Researcher: The target is region 4 of Sigma-70 from Amedibacillus dolichus: MKLEDIEQVTSDIDVSPLYEALSTLKSPYREIIQLHVFDGYSLKEISKKYNKSESFAKVAFLRAKKMLREELMKNEM

The starting minibinder is: SLERILIDIIMATFDQIENVSNAIDEVEEEVKKTGSETGKKIASSLKPIFKALRKFAIKVMLLYLAVVAANQ

Computed backbone of the complex, before any changes:
């Protein structure tokens, strides 16, 4: 599979069930997933950005994952 | 079911990203404790490398999910 074909598949195939489920998460949970998973910031860096403890960021990401899983299961992707 | 498998793949990917990110943070903390300037320079290059690999892993995950869903 060529790189161009891969990019075309990802742009043509709608993965909106994942993004729709993410959009239902309230602050700070959606933002923490975006920053950590999609933008590549560590939870340590995220805690500094929010002026919070590293523990807060780790717990918040855990909760965000649980909330996302529940939302995905409800929507049947 | 297929949906449950896809959800598990997403969650596993997120878990692995977190695990590797935490491991890099631990390496950086240990290098800081030793005071090695060479170690600090090497450790500081780990974040950009991980960031690139993470973006690639997410694209592969999304492509895999899209292909599996299209074949449903």
């Amino acid at each position: 599979m060529k790189l161009e074909d891969i990019e075309q598949v990802t742009s043509d195939i709608d993965v909106s069930p994942l993004y729709e489920a993410l959009s239902t998460l309230k602050s700070p949970y959606r933002e923490i997933i975006q920053l950590h998973v999609f933008d590549g910031y560590s939870l340590k860096e995220i805690s500094k950005k929010y002026n919070k403890s590293e523990s807060f960021a780790k717990v918040a990401f855990l909760r965000a994952k649980k909330m996302l899983r529940e939302e995905l299961m409800k929507n049947e992707m | 079911s297929l949906e449950r498998i896809l959800i598990d793949i997403i969650m596993a990917t997120f878990d692995q990203i977190e695990n590797v990110s935490n491991a890099i943070d631990e390496v950086e903390e240990e290098v800081k404790k030793t005071g090695s300037e060479t170690g600090k320079k090497i450790a500081s290059s780990l974040k950009p490398i991980f960031k690139a690999l993470r973006k690639f892993a997410i694209k592969v995950m999304l492509l895999y999910l899209a292909v599996v869903a299209a074949n449903q």

Modeller: All structures here are computed, and each effect on binding is a prediction from the modelled interface rather than a measurement.

Researcher: What do the binder substitutions p.Asp15Asn, p.Asn22Asp and p.Lys59Ser do?

Modeller: They give a predicted gain and become the parent sequence. In the first helix, Asn15 replaces a salt bridge to the target's Lys65 with a hydrogen bond. Position 22 goes from grazing the target's Leu43 and Lys58 to forming a salt bridge with that lysine, as the binder's Glu18 now does too. In the second helix, Ser59 gives up a faint contact with target Thr10. Better charge pairing may explain the gain, though no substitution is tested alone.

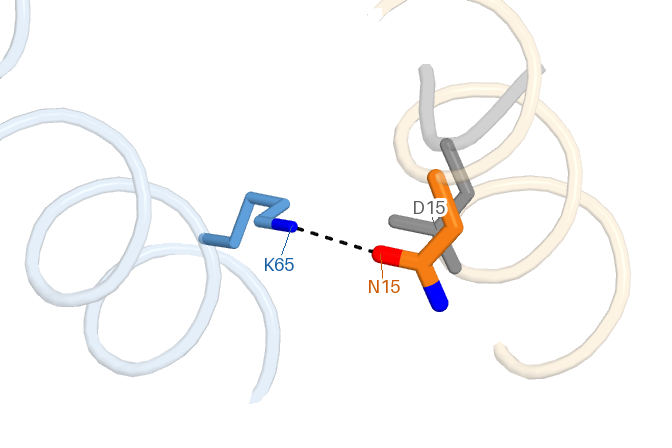
The site of p.Asp15Asn beside target Lys65, with the old side chain gray, the new one orange and target residues blue. In every panel, a dashed line is a polar contact in that particular model; the discussion ignores those that don't recur across predictions.

Researcher: Next, p.Ile10Tyr and p.Ser21Ile in the first helix?

Modeller: Predicted binding is sharply reduced, with no reliable placement of the binder. Ile10 only brushes target Leu72, and Ser21 target His36, Ser42 and Leu43. Both replacements are larger, so crowding is possible.

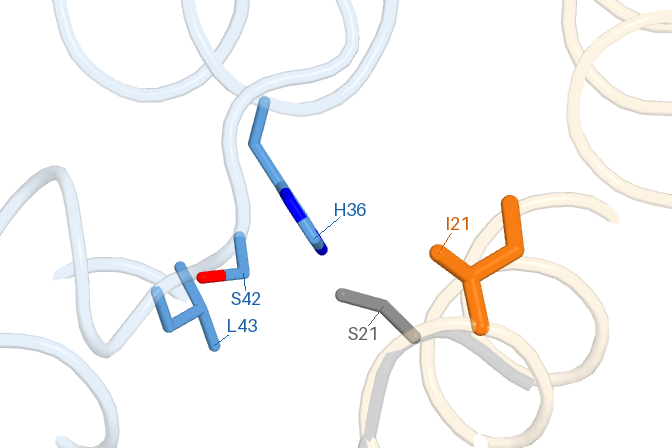
p.Ser21Ile overlaid on the parent pose, with target His36, Ser42 and Leu43.

Researcher: What about p.Met11Asp, p.Phe14Tyr and p.Asn15Trp?

Modeller: This step ranks far lower, and the binder's position becomes uncertain. In the parent, Met11 rests against the target's Leu68 and Arg69, while Phe14 nestles among its Ile33, Val37, Phe61, Lys65 and Leu68. A carboxylate and a hydroxyl probably suit that greasy surface poorly, and tryptophan may disrupt the neighbouring hydrogen bond to Lys65.

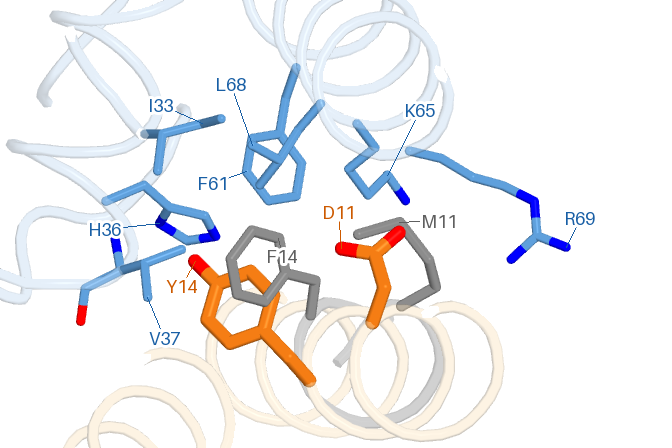
p.Phe14Tyr and p.Met11Asp on the parent pose, with target residues including Val37, Phe61 and Leu68.

Researcher: And p.Arg54Tyr, p.Leu62Ile and p.Tyr64Leu in the second helix?

Modeller: They bring a large predicted loss. Arg54 lies against target Val37 and Gly40 and hydrogen-bonds to the Phe38 backbone. Tyr64 touches target Leu72 and bonds to its backbone. Neither replacement keeps a stable contact. Ile62 engages target Leu18 and Tyr19, where leucine only skims Leu18, and the binder's Lys51 reaches target Gly40, but these apparently cannot compensate.

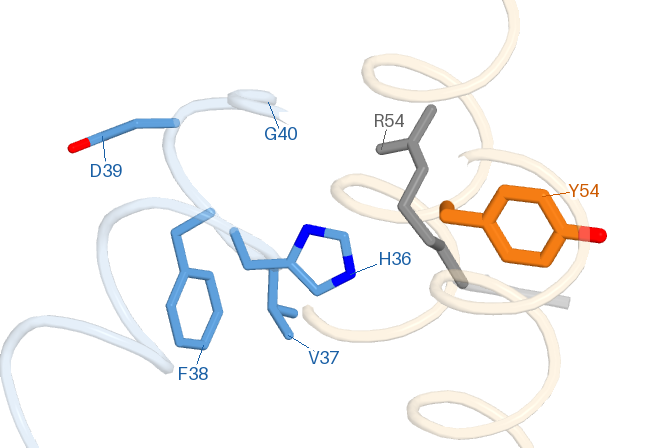
p.Arg54Tyr beside target Val37, Phe38 and Gly40.

Researcher: How do p.Ser1Asp, p.Phe14Met and p.Arg54Val fare?

Modeller: They are predicted to destabilize the complex greatly. At the binder's N-terminus, a hydrogen bond to target Glu76 gives way to like charges side by side. Met14 keeps target Val37, Lys65 and Leu68 but loses Ile33 and Phe61. Short, nonpolar Val54 cannot make arginine's backbone bond and only grazes target Val37 and Phe38. Each could contribute.

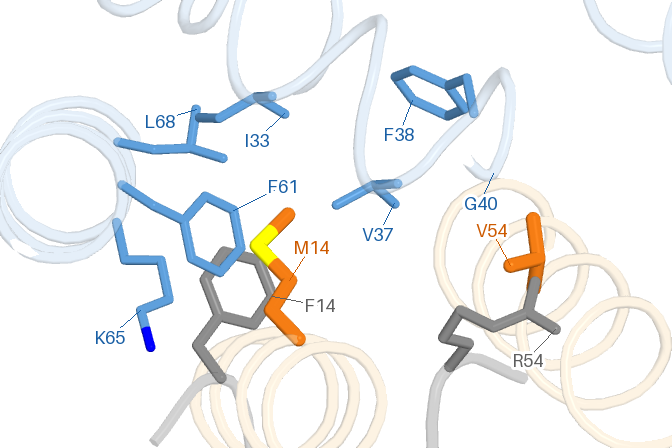
p.Phe14Met and p.Arg54Val with target residues including Ile33, Val37, Phe38 and Phe61.

Researcher: What happens with p.Ser1Phe and p.Asp25Asn?

Modeller: The pair ranks far lower and yields no trustworthy complex. Phenylalanine lacks the hydroxyl Ser1 offers target Glu76. Asp25, in the first helix, hydrogen-bonds to target Ser42, which asparagine could also do, although without the charge. The contacts leave the size of this drop unexplained.

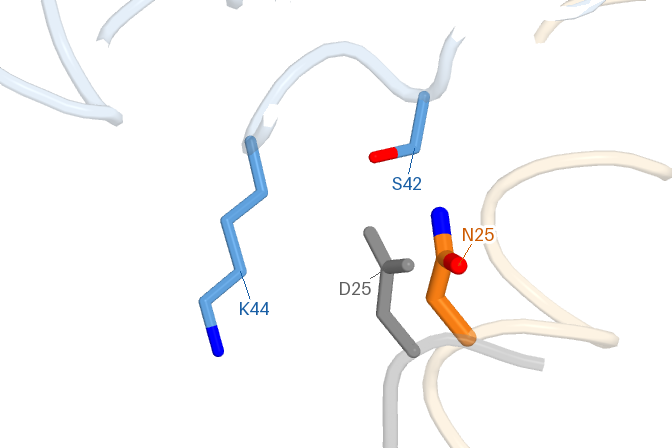
p.Asp25Asn superposed on the parent pose, near target Ser42 and Lys44.

Researcher: Then p.Met11Gln, p.Glu18Trp and p.Asp22Tyr?

Modeller: Predicted binding falls steeply, and the docking is unresolved. Glu18 lies against the target's Leu43 and Phe61 and pairs with its Lys58 and Lys65, while Asp22 also pairs with Lys58. Neutral rings cannot form those salt bridges, and glutamine makes position 11 more polar beside target Leu68.

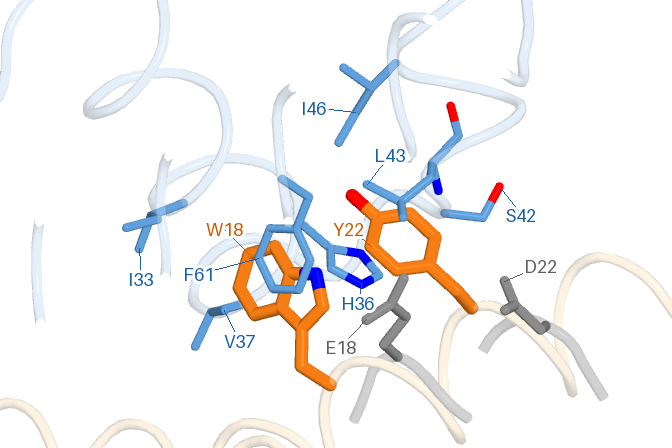
p.Glu18Trp and p.Asp22Tyr on the parent pose, with target residues including His36, Leu43 and Phe61.

Researcher: What of p.Ile17Gln, p.Ala57Tyr and p.Met61Arg?

Modeller: The predicted loss is large, without a dependable pose. Ile17 in the first helix touches target His36, and Met61 in the second touches target Phe38. Polar or charged replacements may fit badly against those rings. Ala57 makes no consistent contact, but might lack room for tyrosine.

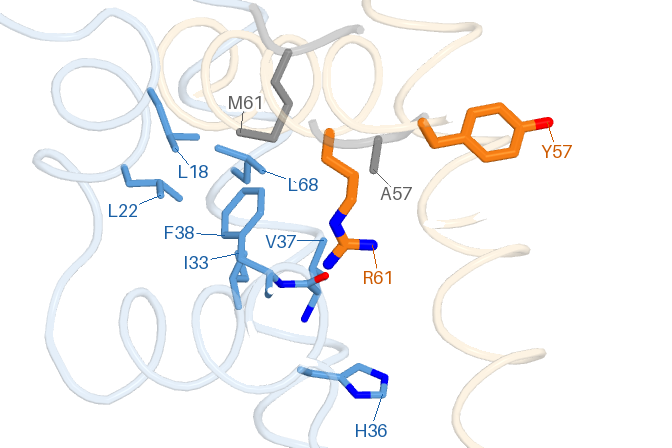
p.Met61Arg and p.Ala57Tyr on the parent pose, with target residues including Leu18, Val37 and Phe38.

Researcher: How about p.Glu3Asp, p.Arg4Glu and p.Val68Ile?

Modeller: Predicted binding is reduced. Early in the first helix, Asp3 retains contact with target Glu76 and adds Met77. Glu4 still touches target Met73 and removes a like-charge encounter with Arg69, but forfeits arginine's salt bridge to Glu76. Binder position 68 has no lasting contact either way. The lost bridge may outweigh new packing by the binder's Ile10 and Met11.

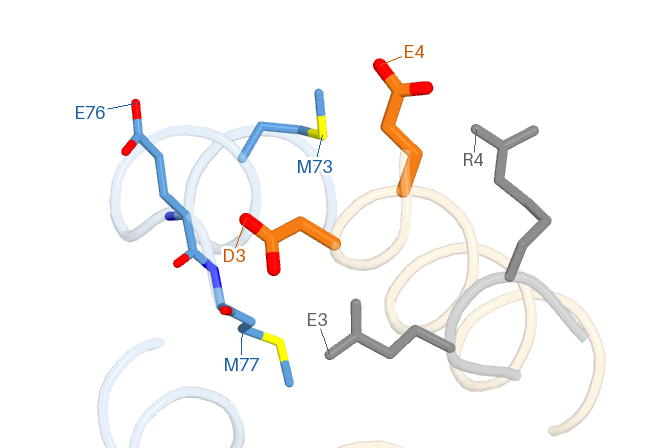
p.Glu3Asp and p.Arg4Glu with target Met73, Glu76 and Met77, the old binder overlaid on the new pose.

Researcher: And p.Phe14Lys, p.Asp22Tyr and p.Ile58Arg?

Modeller: These are predicted to destabilize the complex severely, leaving its arrangement uncertain. Positive charges replace Phe14 in its hydrophobic patch and second-helix Ile58 against target Phe38, where burying them would probably be costly. Tyrosine also removes the charge that pairs with target Lys58.

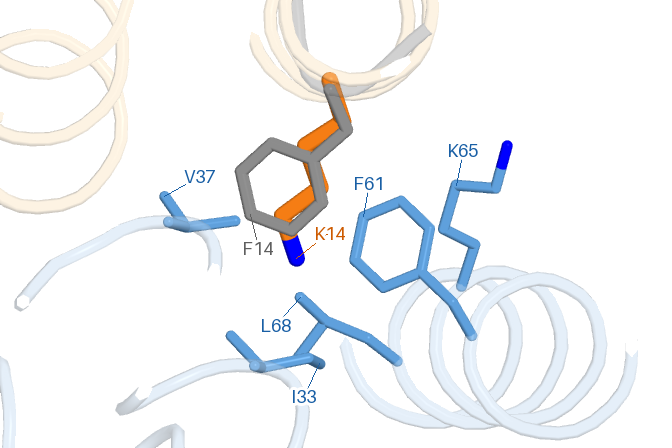
p.Phe14Lys on the parent pose, among target Ile33, Val37, Phe61, Lys65 and Leu68.

Researcher: What comes of p.Phe14Asp with p.Leu65Ile?

Modeller: It ranks much lower, with no credible binding geometry. Aspartate is small and charged, so it is unlikely to replace the ring's packing, even with target Lys65 nearby. The binder's Leu65 meets target Pro17 from the second helix, and isoleucine's different branching could disturb that fit.

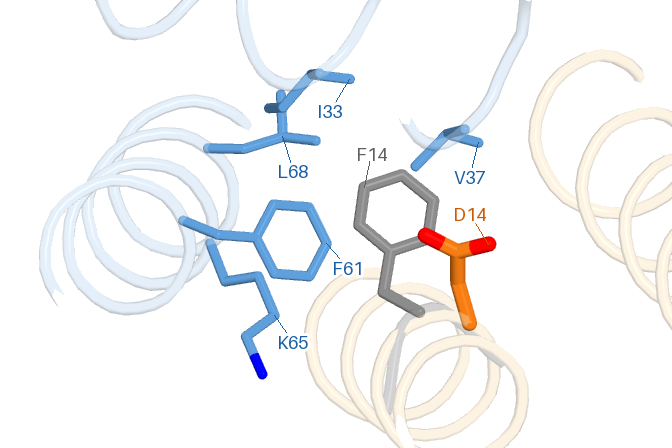
p.Phe14Asp on the parent pose, facing target Ile33, Val37, Phe61, Lys65 and Leu68.

Researcher: And p.Asp25Glu with p.Ala69Lys?

Modeller: Predicted binding is improved, and this becomes the parent sequence. Glu25 preserves the hydrogen bond to target Ser42, and its longer side chain also lies against Ser42 and Lys44. Position 69, late in the second helix, has no persistent contact before or after. The extra reach is a plausible cause, but the two substitutions are not separated.

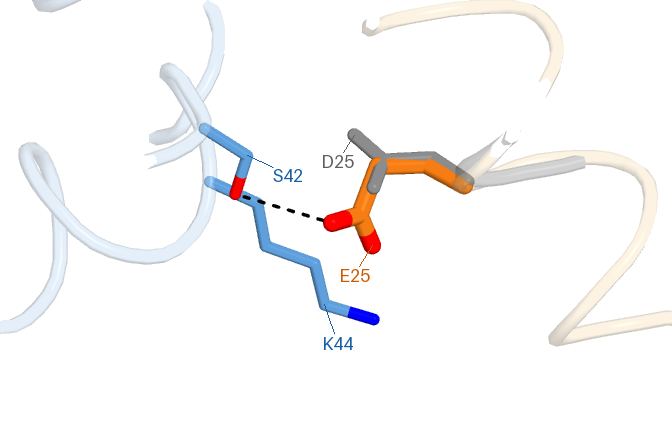
p.Asp25Glu beside target Ser42 and Lys44, the old binder overlaid on the new pose.

Researcher: What do p.Glu18Tyr and p.Tyr64Met do?

Modeller: They produce a large predicted loss, and the binder shifts. Tyr18 touches the target's Leu43, Lys58 and Phe61 but cannot keep glutamate's salt bridges. Met64 loses tyrosine's packing and backbone bond at target Leu72. Binder Ile58 gains target Val37, but Ser1, Phe14 and Phe50 lose their respective contacts with target Glu76, Phe61 and Gly40. Packing alone seems a poor replacement for those polar links.

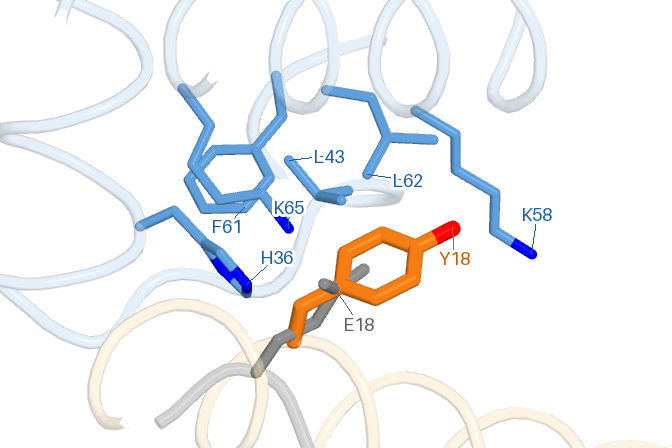
p.Glu18Tyr with target residues including Leu43, Lys58, Phe61 and Lys65.

Researcher: How do p.Phe50Arg and p.Ala57Tyr fare in the second helix?

Modeller: They rank far lower, and no placement is convincing. Phe50 covers target Gly40, where a flexible, charged arginine may sit less well than a flat ring. Ala57 now just brushes target Val37, so tyrosine could crowd it.

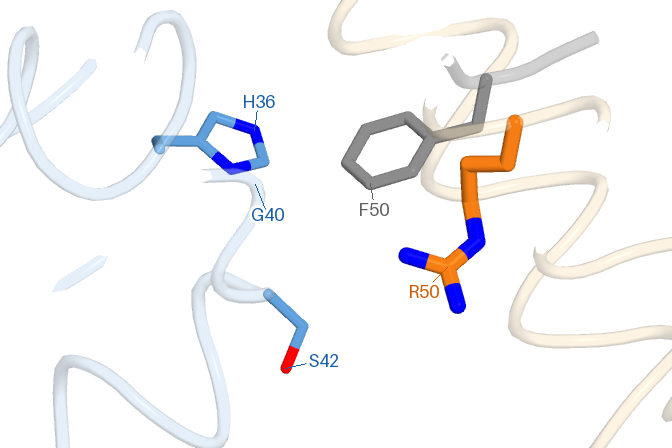
p.Phe50Arg on the parent pose, near target His36, Gly40 and Ser42.

Researcher: What about p.Arg4Ser, p.Met11Gln and p.Leu62Phe?

Modeller: Predicted binding is greatly reduced, with the pose in doubt. Serine cannot keep the salt bridge to target Glu76, and glutamine is less hydrophobic than Met11 against target Lys65, Leu68 and Arg69. Leu62 lightly touches target Ile13, Asp14 and Leu18, where a ring may not fit.

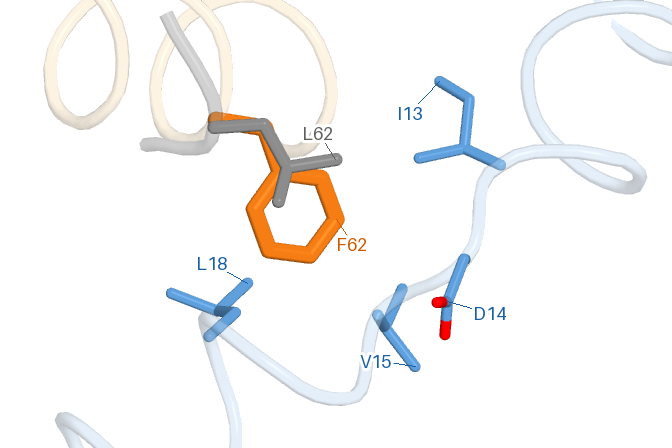
p.Leu62Phe on the parent pose, with target Ile13, Asp14, Val15 and Leu18.

Researcher: And p.Phe14Asp, p.Asn15Lys and p.Phe50Arg?

Modeller: The predicted loss is large, and the binder has no well-defined position. The rings facing the target's hydrophobic patch and Gly40 both give way to charges. Lys15 might also repel target Lys65, to which asparagine hydrogen-bonds.

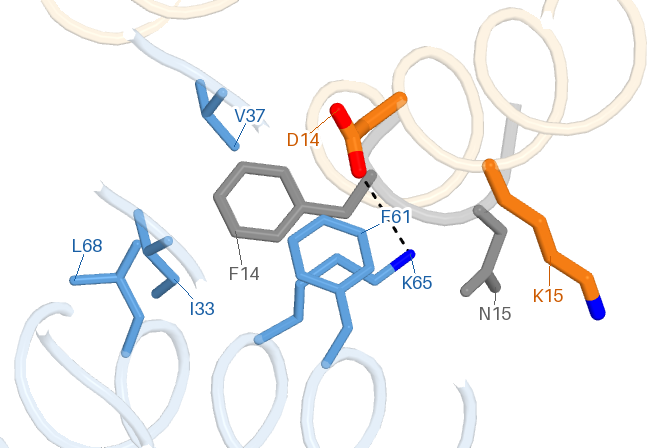
p.Phe14Asp and p.Asn15Lys with target residues including Val37, Phe61 and Lys65.

Researcher: Which design ranks highest overall?

Modeller: The one carrying p.Asp15Asn, p.Asn22Asp, p.Asp25Glu, p.Lys59Ser and p.Ala69Lys ranks far above the start, with a confidently predicted interface: SLERILIDIIMATFNQIENVSDAIEEVEEEVKKTGSETGKKIASSLKPIFKALRKFAISVMLLYLAVVKANQ

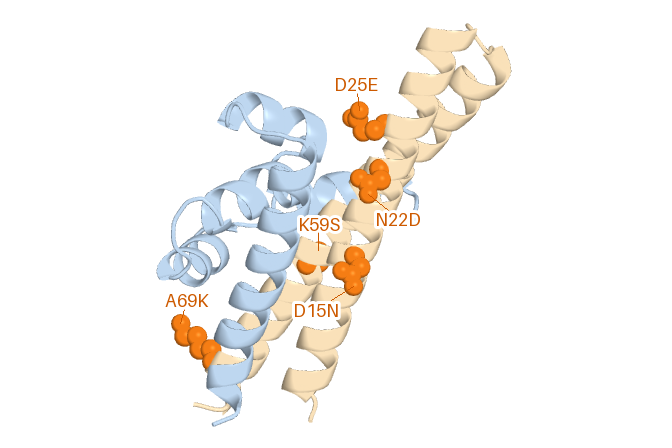
The final complex, with the target pale blue, the binder pale orange and side chains differing from the start as orange spheres.

Researcher: What does this target want from a binder?

Modeller: The predictions favor a hydrophobic centre, with Phe14 among the target's Ile33, Val37, Phe61 and Leu68, supported by the binder's Ile7, Met11 and Ile17. On the second helix, Phe50 covers target Gly40, while Ile58, Met61 and Leu65 meet target Leu18.

Around this centre, they favor acids at binder positions 8, 18, 22, 25 and 29, facing the target's Arg69, Lys65, Lys58 and Lys44. Asn15 bonds to target Lys65, Ser1 and Arg4 engage target Glu76, and Lys51 pairs with target Glu7. Arg54 and Tyr64 supply hydrogen bonds to the target's backbone.

They disfavor polar or charged groups in the centre, rings replacing the paired acids, loss of the backbone bonds, and extra bulk at positions 21 and 57. Every step combines substitutions, so these preferences for individual positions remain inferences.